# Editing a minibinder against a DUF3862 domain-containing protein

The target is a DUF3862 domain-containing protein from *Agathobaculum faecis*.

Target sequence: MIIWLLWTSFSPFSSNIKDDGLVTLSEYNSIQNGMTYSEVIDIFGSDGENLSSVTIGDEQYHTEIYSWDGNGSLGANCNITFQGGKVVAKAQIGLE

Starting binder sequence: SYISPPQLILVILFMAVMQKLSNKTAQKIAKDALKKWEEIDAKEGKGVLSVDEVRDILEEAFDENGVPFSPDSFATAVRIVLN

The predicted pose of the binder on its target:
């Protein structure tokens, strides 16, 4: 963990190692509530697939769930839920 | 436990994913459920509803939209939202 973090901090290539679009556990763990979709895809390096969305006249109720394929075990993936344009929930299975 | 209007929408969307509903159907259910929410909140004035009240609202909204209400999906969605 610590050695990996230092390596990525000093290498201009490390933050983009996953340009294959597969989300790593480290990238997933860096997602925090309140982040925007743009901030999330800057970290993941790719757009997600929309799983579901609801748009209601009041923006605070606008809710979307996106999924990404993950690096790790077979079928590894995560999803991120945005409400009002900000992360409110995340879940993952099998990420490494 | 109590559920706010933003949390109600999260429950609906998680149920929509689990039951594989289209975004159009999920949108309509959410709109209908919020209307029912507002009707109850006008009488009670608490700004939140119990899990039982939310279940009743969603049973009606799903039925009105021709979608089977899944108790298992509801329980799972509520657990995720209130966790």

All structures and changes in binding described here are computed, and none has been measured.

## 1. Leu10 to Pro

What does Leu10 to Pro do in the binder's first helix? The modelled interaction gets stronger, and this candidate becomes the incumbent. Leucine lies against the target's Gln83 and Val88, whereas proline meets Thr63 and Thr81 on the target's strands. Binder Ile9 trades target Val54 for Ile56 and Thr63, and binder Phe14 reaches target Asn79. Proline usually strains a helix, but this close to the helix's start its compact ring may let the neighbors settle differently.

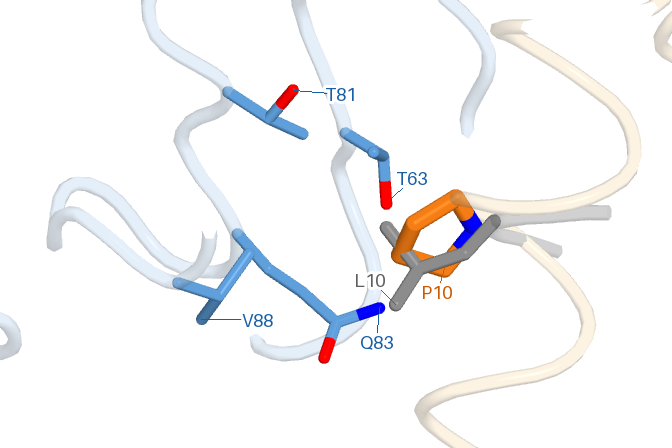
Leu10 to Pro, with the old side chain gray, the new one orange, and target Thr63, Thr81, Gln83 and Val88 blue. Here and below, any dashes link polar atoms that lie close in one sampled model; a bond that most other predictions lack is treated as absent in the text.

## 2. Leu34 to Phe

How does Leu34 to Phe fare in the second helix? It performs about as well in silico as the incumbent, which stays. Leucine rests on Ile56 in a target loop, while the ring finds no lasting partner. That contact seems to contribute little.

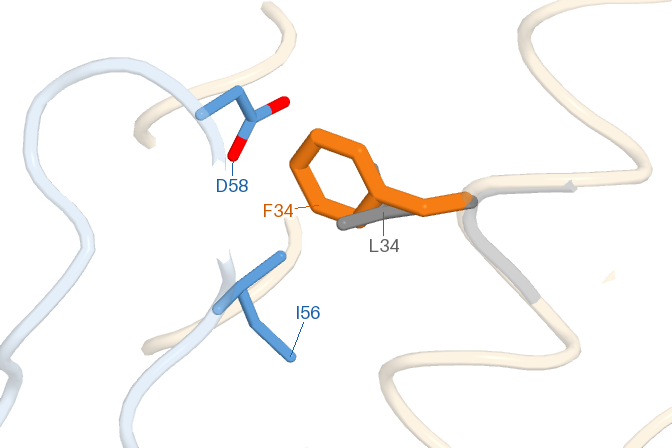
Leu34 to Phe, near target Ile56 and Asp58.

## 3. Phe14 to Leu

And the reverse exchange in the first helix, Phe14 to Leu? This candidate outperforms the incumbent in silico and replaces it. Phenylalanine touches target Ile65 and Asn79; leucine keeps only Ile65, and binder Pro10 gains target Gln83. The smaller, more flexible side chain plausibly fits better against the greasy isoleucine.

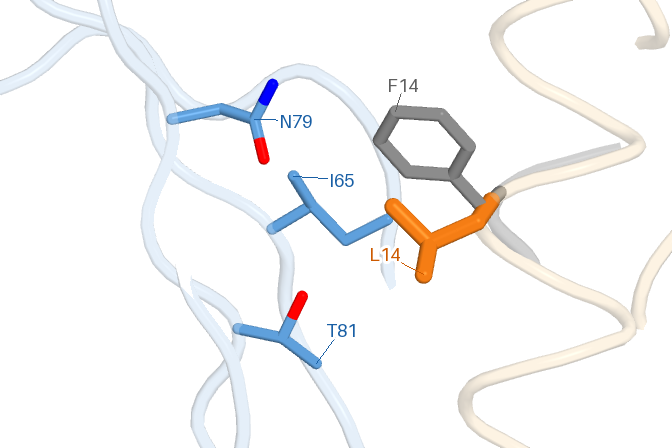
Phe14 to Leu, beside target Ile65, Asn79 and Thr81.

## 4. Ile9 to Met

What comes of Ile9 to Met, also in the first helix? The modelled interaction gets weaker, so the edit is dropped. Both side chains touch target Thr63, but binder Pro6 loses target Tyr61 and binder Pro10 loses target Gln83. Branched isoleucine may brace this end of the helix better than a long, flexible chain does.

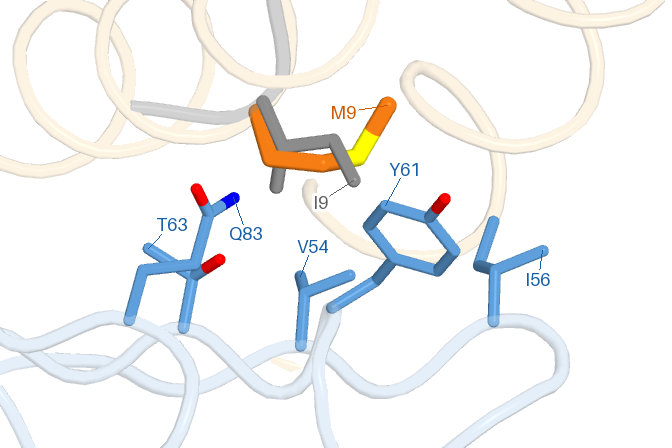
Ile9 to Met, among target Val54, Ile56, Tyr61, Thr63 and Gln83.

## 5. Leu34 to Met

Does Leu34 to Met make a difference? In silico it is level with the incumbent and is not kept. Methionine lies on target Ile56 just as leucine does. Together with the phenylalanine result, this suggests a position tolerant of various hydrophobic side chains.

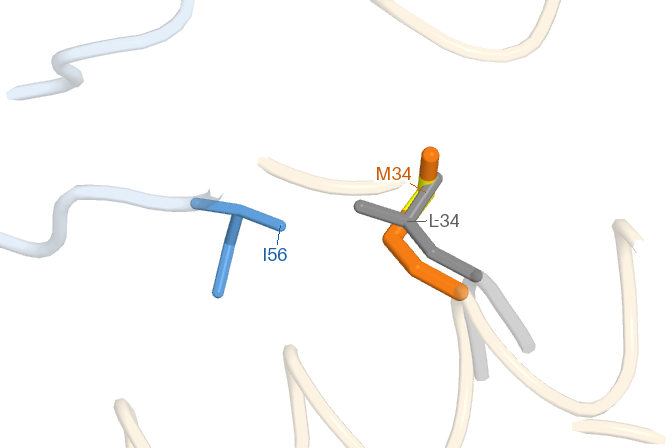
Leu34 to Met, next to target Ile56.

## 6. Leu13 to Ala and Lys46 to Glu

What happens when Leu13 to Ala, in the first helix, comes with Lys46 to Glu, in a loop? The modelled interaction strengthens, and both edits enter the incumbent. Leucine spans target Ser52, Ser53, Val54, Thr63 and Ile65, while alanine reaches only Ile65. Binder Ile9 regains target Val54 and binder Gln27 leans on target Thr55, although other contacts go, including binder Asn23's hydrogen bond to target Ser52.

Position 46 has no persistent contact in either form. Less bulk at 13 may help the helix sit against the strands, but the charge reversal could also matter, and the credit cannot be divided.

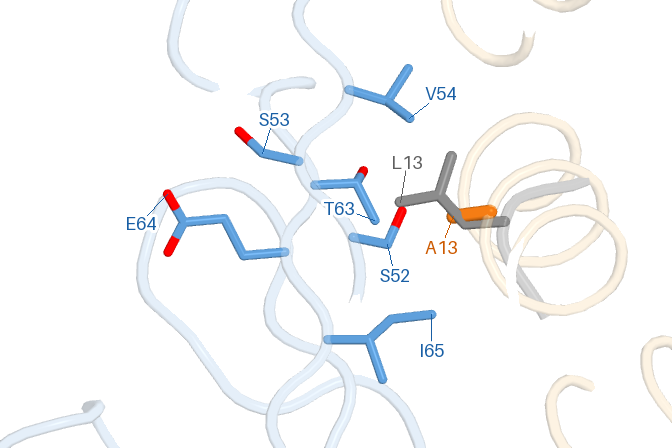
Leu13 to Ala, facing target Ser52, Ser53, Val54, Thr63, Glu64 and Ile65.

## 7. Gln27 to Thr and Ala30 to Met

How does the second helix take Gln27 to Thr with Ala30 to Met? The pair underperforms in silico and is set aside. Glutamine lies against target Thr55 and hydrogen-bonds to its backbone; the shorter threonine only grazes Thr55 and Ile56. Methionine keeps alanine's contact with target Ile56, but the binder changes position, and its Pro6 leaves target Tyr61 and Gln83. The lost hydrogen bond, the added bulk or both could be responsible.

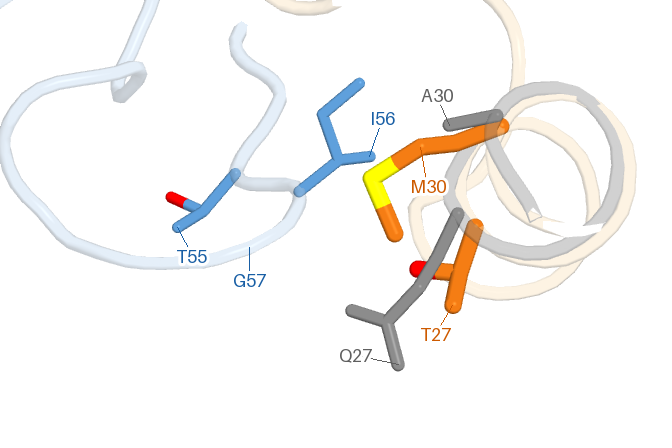
Gln27 to Thr and Ala30 to Met near target Thr55, Ile56 and Gly57, with the old binder laid onto the new pose.

## 8. Ala13 to Leu and Leu14 to Ala

What if two neighbors trade side chains, Ala13 to Leu and Leu14 to Ala? The modelled interaction becomes much weaker, and the incumbent stands. Leu13 spreads beyond target Ile65 to Ser52, Ser53, Val54, Thr63 and Glu64, while Ala14 hardly reaches the Ile65 that leucine covered. The composition is unchanged, so the placement of the bulk evidently matters, though neither edit can be blamed alone.

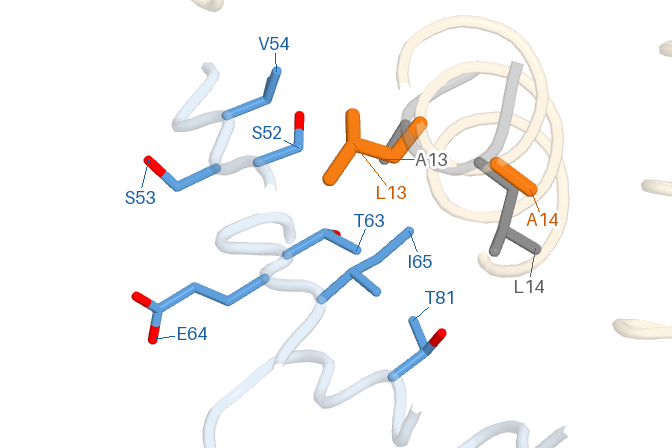
Ala13 to Leu and Leu14 to Ala, with target Ser52, Val54, Thr63, Ile65 and Thr81 among the residues shown.

## 9. Ile9 to Asn and Ala13 to Met

Where do Ile9 to Asn and Ala13 to Met lead? This candidate underperforms badly in silico and is discarded. In the incumbent, Ile9 nestles among target Val54, Ile56 and Tyr61, and Ala13 touches target Ile65. The candidate cannot be placed reliably, so its contacts are unknown. A polar amide would be expected to suit that hydrophobic cluster poorly, and methionine may add crowding.

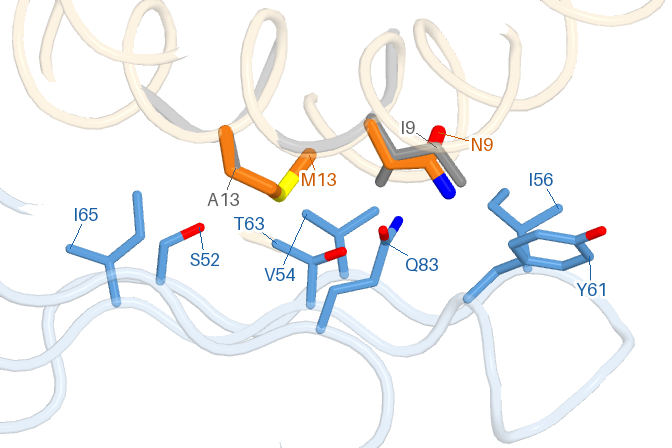
Ile9 to Asn and Ala13 to Met, laid onto the earlier design's pose near target Val54, Ile56, Tyr61 and Ile65.

## 10. Leu14 to Pro

What does Leu14 to Pro do, further along the helix than Pro10? It greatly weakens the modelled interaction and is not carried forward. Leucine's contact with target Ile65 gives way to a faint brush with Thr63 and Gln83. The binder sits differently, its Pro6 losing target Tyr61 and Gln83, and its Ile9 losing target Val54. Proline cannot donate a backbone hydrogen bond, so in mid-helix it probably distorts the binding face as well as removing the leucine.

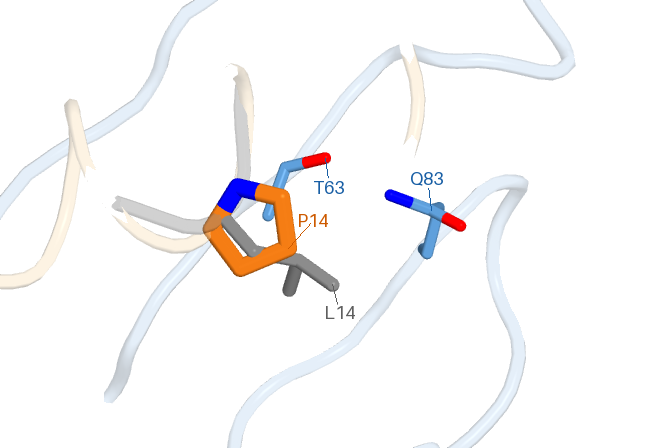
Leu14 to Pro near target Thr63 and Gln83, with the old binder laid onto the new pose.

## 11. Val17 to Tyr

One helical turn on, how does Val17 to Tyr perform? It falls far below the incumbent in silico and is dropped. Both residues contact target Leu51; elsewhere, binder Pro10 gains target Val88 and binder Pro6 loses target Tyr61. These modest changes do not explain so large a decline, though the ring may be too bulky here.

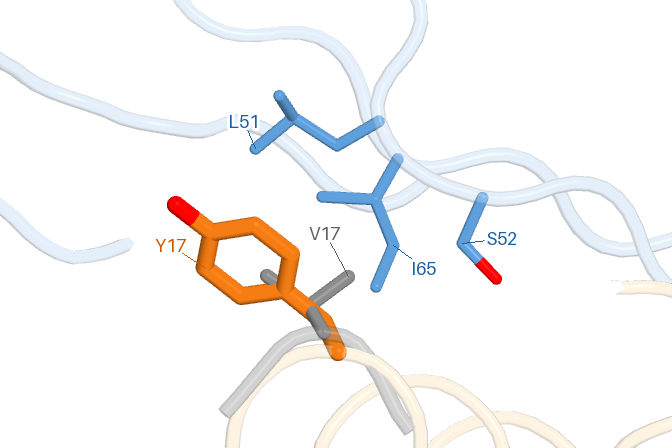
Val17 to Tyr, by target Leu51, Ser52 and Ile65.

## 12. Ala13 to Gln and Asn23 to Asp

What is the effect of Ala13 to Gln with Asn23 to Asp, one in each of the first two helices? The modelled interaction is essentially unchanged, and the incumbent remains. Gln13 gives up target Ile65, touches Val54 and Thr63, and hydrogen-bonds to Ser52 and the Thr63 backbone. Asp23 keeps asparagine's contacts with target Ser52 and Ser53 and adds a hydrogen bond to Ser52.

Meanwhile, binder Ile9 loses target Val54 and binder Pro10 loses target Gln83. Such losses, with the cost of stripping water from polar groups, may cancel the new bonds.

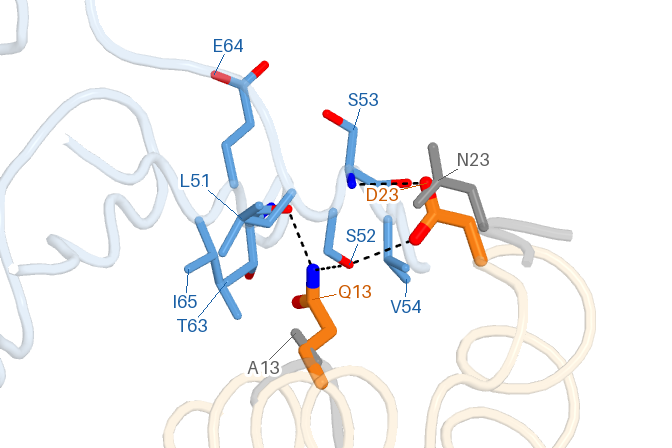
Ala13 to Gln and Asn23 to Asp, with target Ser52, Ser53, Val54, Thr63 and Ile65 among the residues shown.

## 13. Asn23 to Asp and Lys31 to Glu

And if Asn23 to Asp is paired with Lys31 to Glu in the same helix? The result is a tie in silico, so neither edit is kept. Like asparagine, aspartate sits against target Ser52 and Ser53 and hydrogen-bonds to the Ser53 backbone. Glu31 rests on target Ile56, which lysine only skims. This edge of the interface appears to tolerate negative charge without rewarding it.

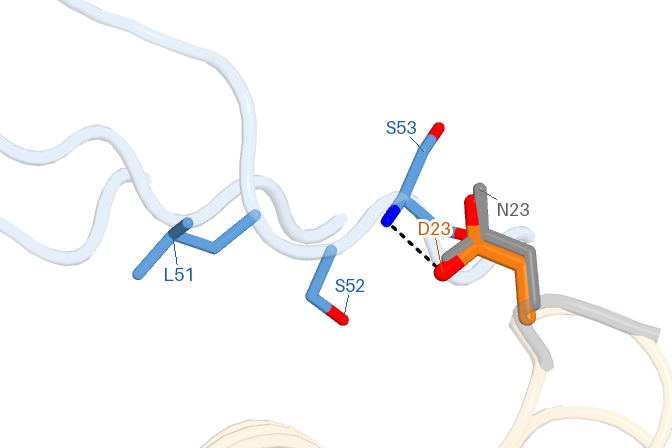
Asn23 to Asp, alongside target Leu51, Ser52 and Ser53.

## 14. Val17 to Lys

What follows from Val17 to Lys in the first helix? The modelled interaction is far weaker, and valine stays. Valine lies against target Leu51, whereas the lysine candidate has no dependable placement from which to read contacts. Tyrosine and lysine are both larger than valine and have polar tips, suggesting that this spot prefers something compact and hydrophobic.

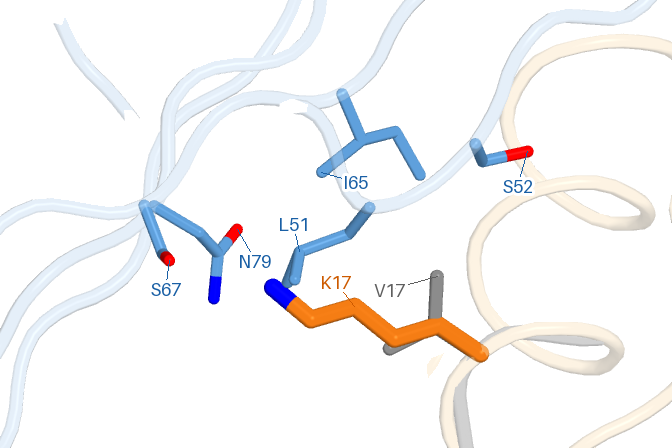
Val17 to Lys, laid onto the earlier design's pose near target Leu51, Ser52, Ile65, Ser67 and Asn79.

## 15. Leu14 to Ile and Ala26 to Phe

How about Leu14 to Ile together with Ala26 to Phe, in the second helix? They underperform by a wide margin in silico, and the incumbent holds. Ile14 makes only glancing contact with target Ile65, Thr81 and Ala89. Phe26 presses on target Ser52 and Val54, where alanine scarcely reaches Val54. Binder Ile9 loses target Val54 and Tyr61, and binder Gln27 loses its hydrogen bond to target Thr55. The ring may wedge the surfaces apart, or isoleucine's branching may fit poorly; the pair leaves this unresolved.

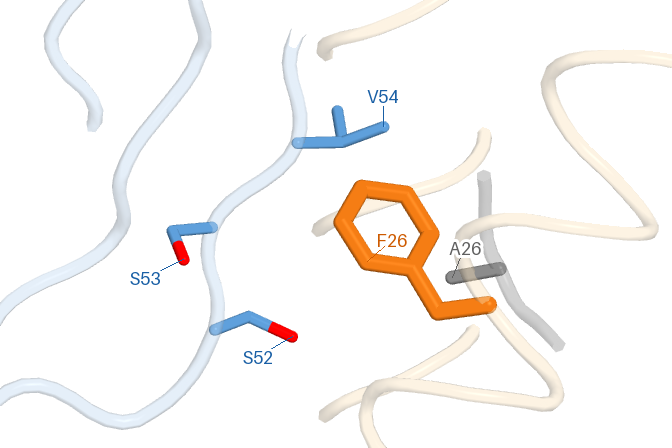
Ala26 to Phe, opposite target Ser52, Ser53 and Val54.

## 16. Asp72 to Arg

Does a charge reversal in the fourth helix, Asp72 to Arg, matter? The modelled interaction holds about steady, and the edit is not adopted. Neither side chain stays in touch with the target, which probably explains the indifference. Binder Lys31 gains contact with target Ile56, to no evident benefit.

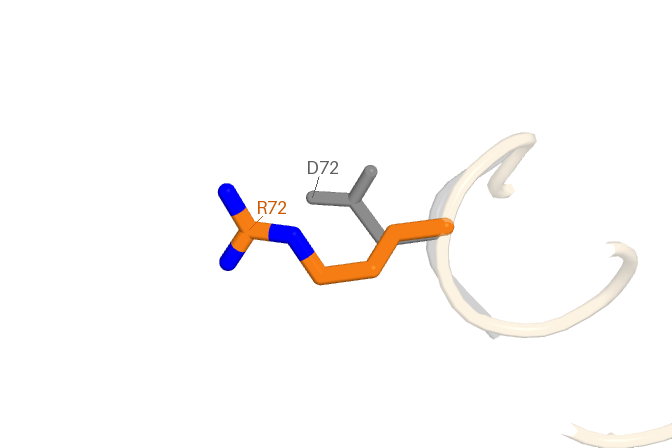
Asp72 to Arg, with no target residue close enough to draw.

## 17. Lys28 to Arg

What about Lys28 to Arg in the second helix? This candidate matches the incumbent in silico without displacing it. The positive charge is preserved, and neither residue engages the target consistently. Binder Lys31 again settles on target Ile56, with no apparent gain.

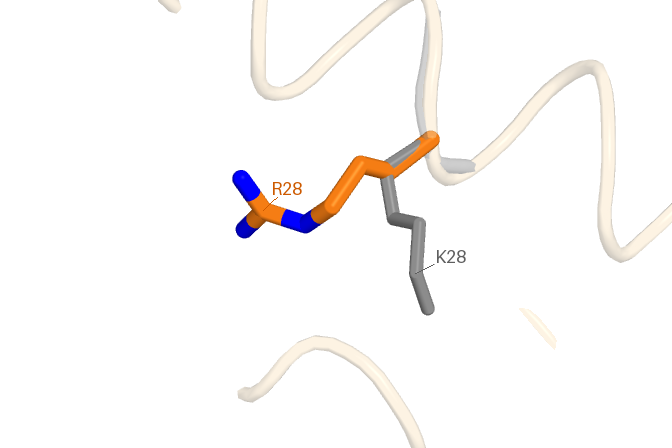
Lys28 to Arg, with no target residue within drawing range.

## What the target wants from a binder

The best design is the candidate from trial 6, carrying Leu10 to Pro, Leu13 to Ala, Phe14 to Leu and Lys46 to Glu. It far outperforms the starting binder in silico, and its interface is predicted with confidence.

Final binder sequence: SYISPPQLIPVIALMAVMQKLSNKTAQKIAKDALKKWEEIDAKEGEGVLSVDEVRDILEEAFDENGVPFSPDSFATAVRIVLN

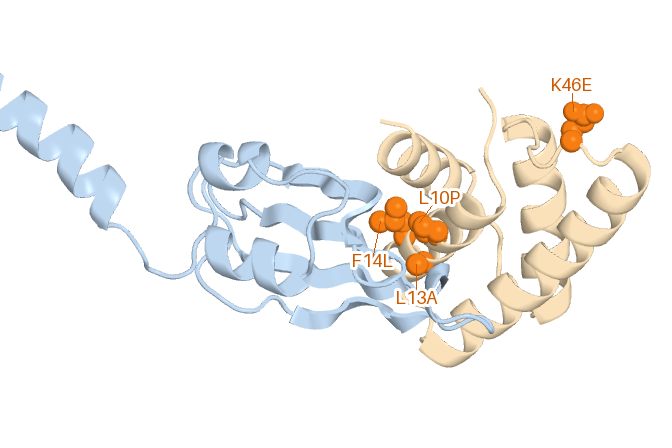
The whole final complex, with the target pale blue, the binder pale orange and the side chains that differ from the start as orange spheres.

The predictions favor a first helix that presents modestly sized hydrophobic side chains to the target's strands. Binder Pro6 meets target Tyr61 and forms a backbone hydrogen bond to Gln83, which binder Pro10 also touches. Position 9 favors branched isoleucine against target Val54, Ile56 and Tyr61. Alanine at 13 and leucine at 14 share target Ile65, although glutamine at 13 is tolerated alongside Asp23. Position 17 favors compact valine against target Leu51.

The second helix supplies hydrogen bonds to the target's backbone, from Asn23 to Ser53 and from Gln27 to Thr55; aspartate also serves at 23. Binder Ala30 and the more permissive Leu34 cover target Ile56. Binder Ile80 rests on target Ala91, but is never varied.

The predictions argue against proline at binder position 14, methionine at 9, and tyrosine or lysine at 17. With less certainty, since the edits come in pairs, they also discourage asparagine at 9, alanine or isoleucine at 14, large hydrophobic residues at 13, 26 or 30, and a shorter side chain at 27. On this surface, the modelled gains seem to come from fit, and extra contacts alone do not secure them.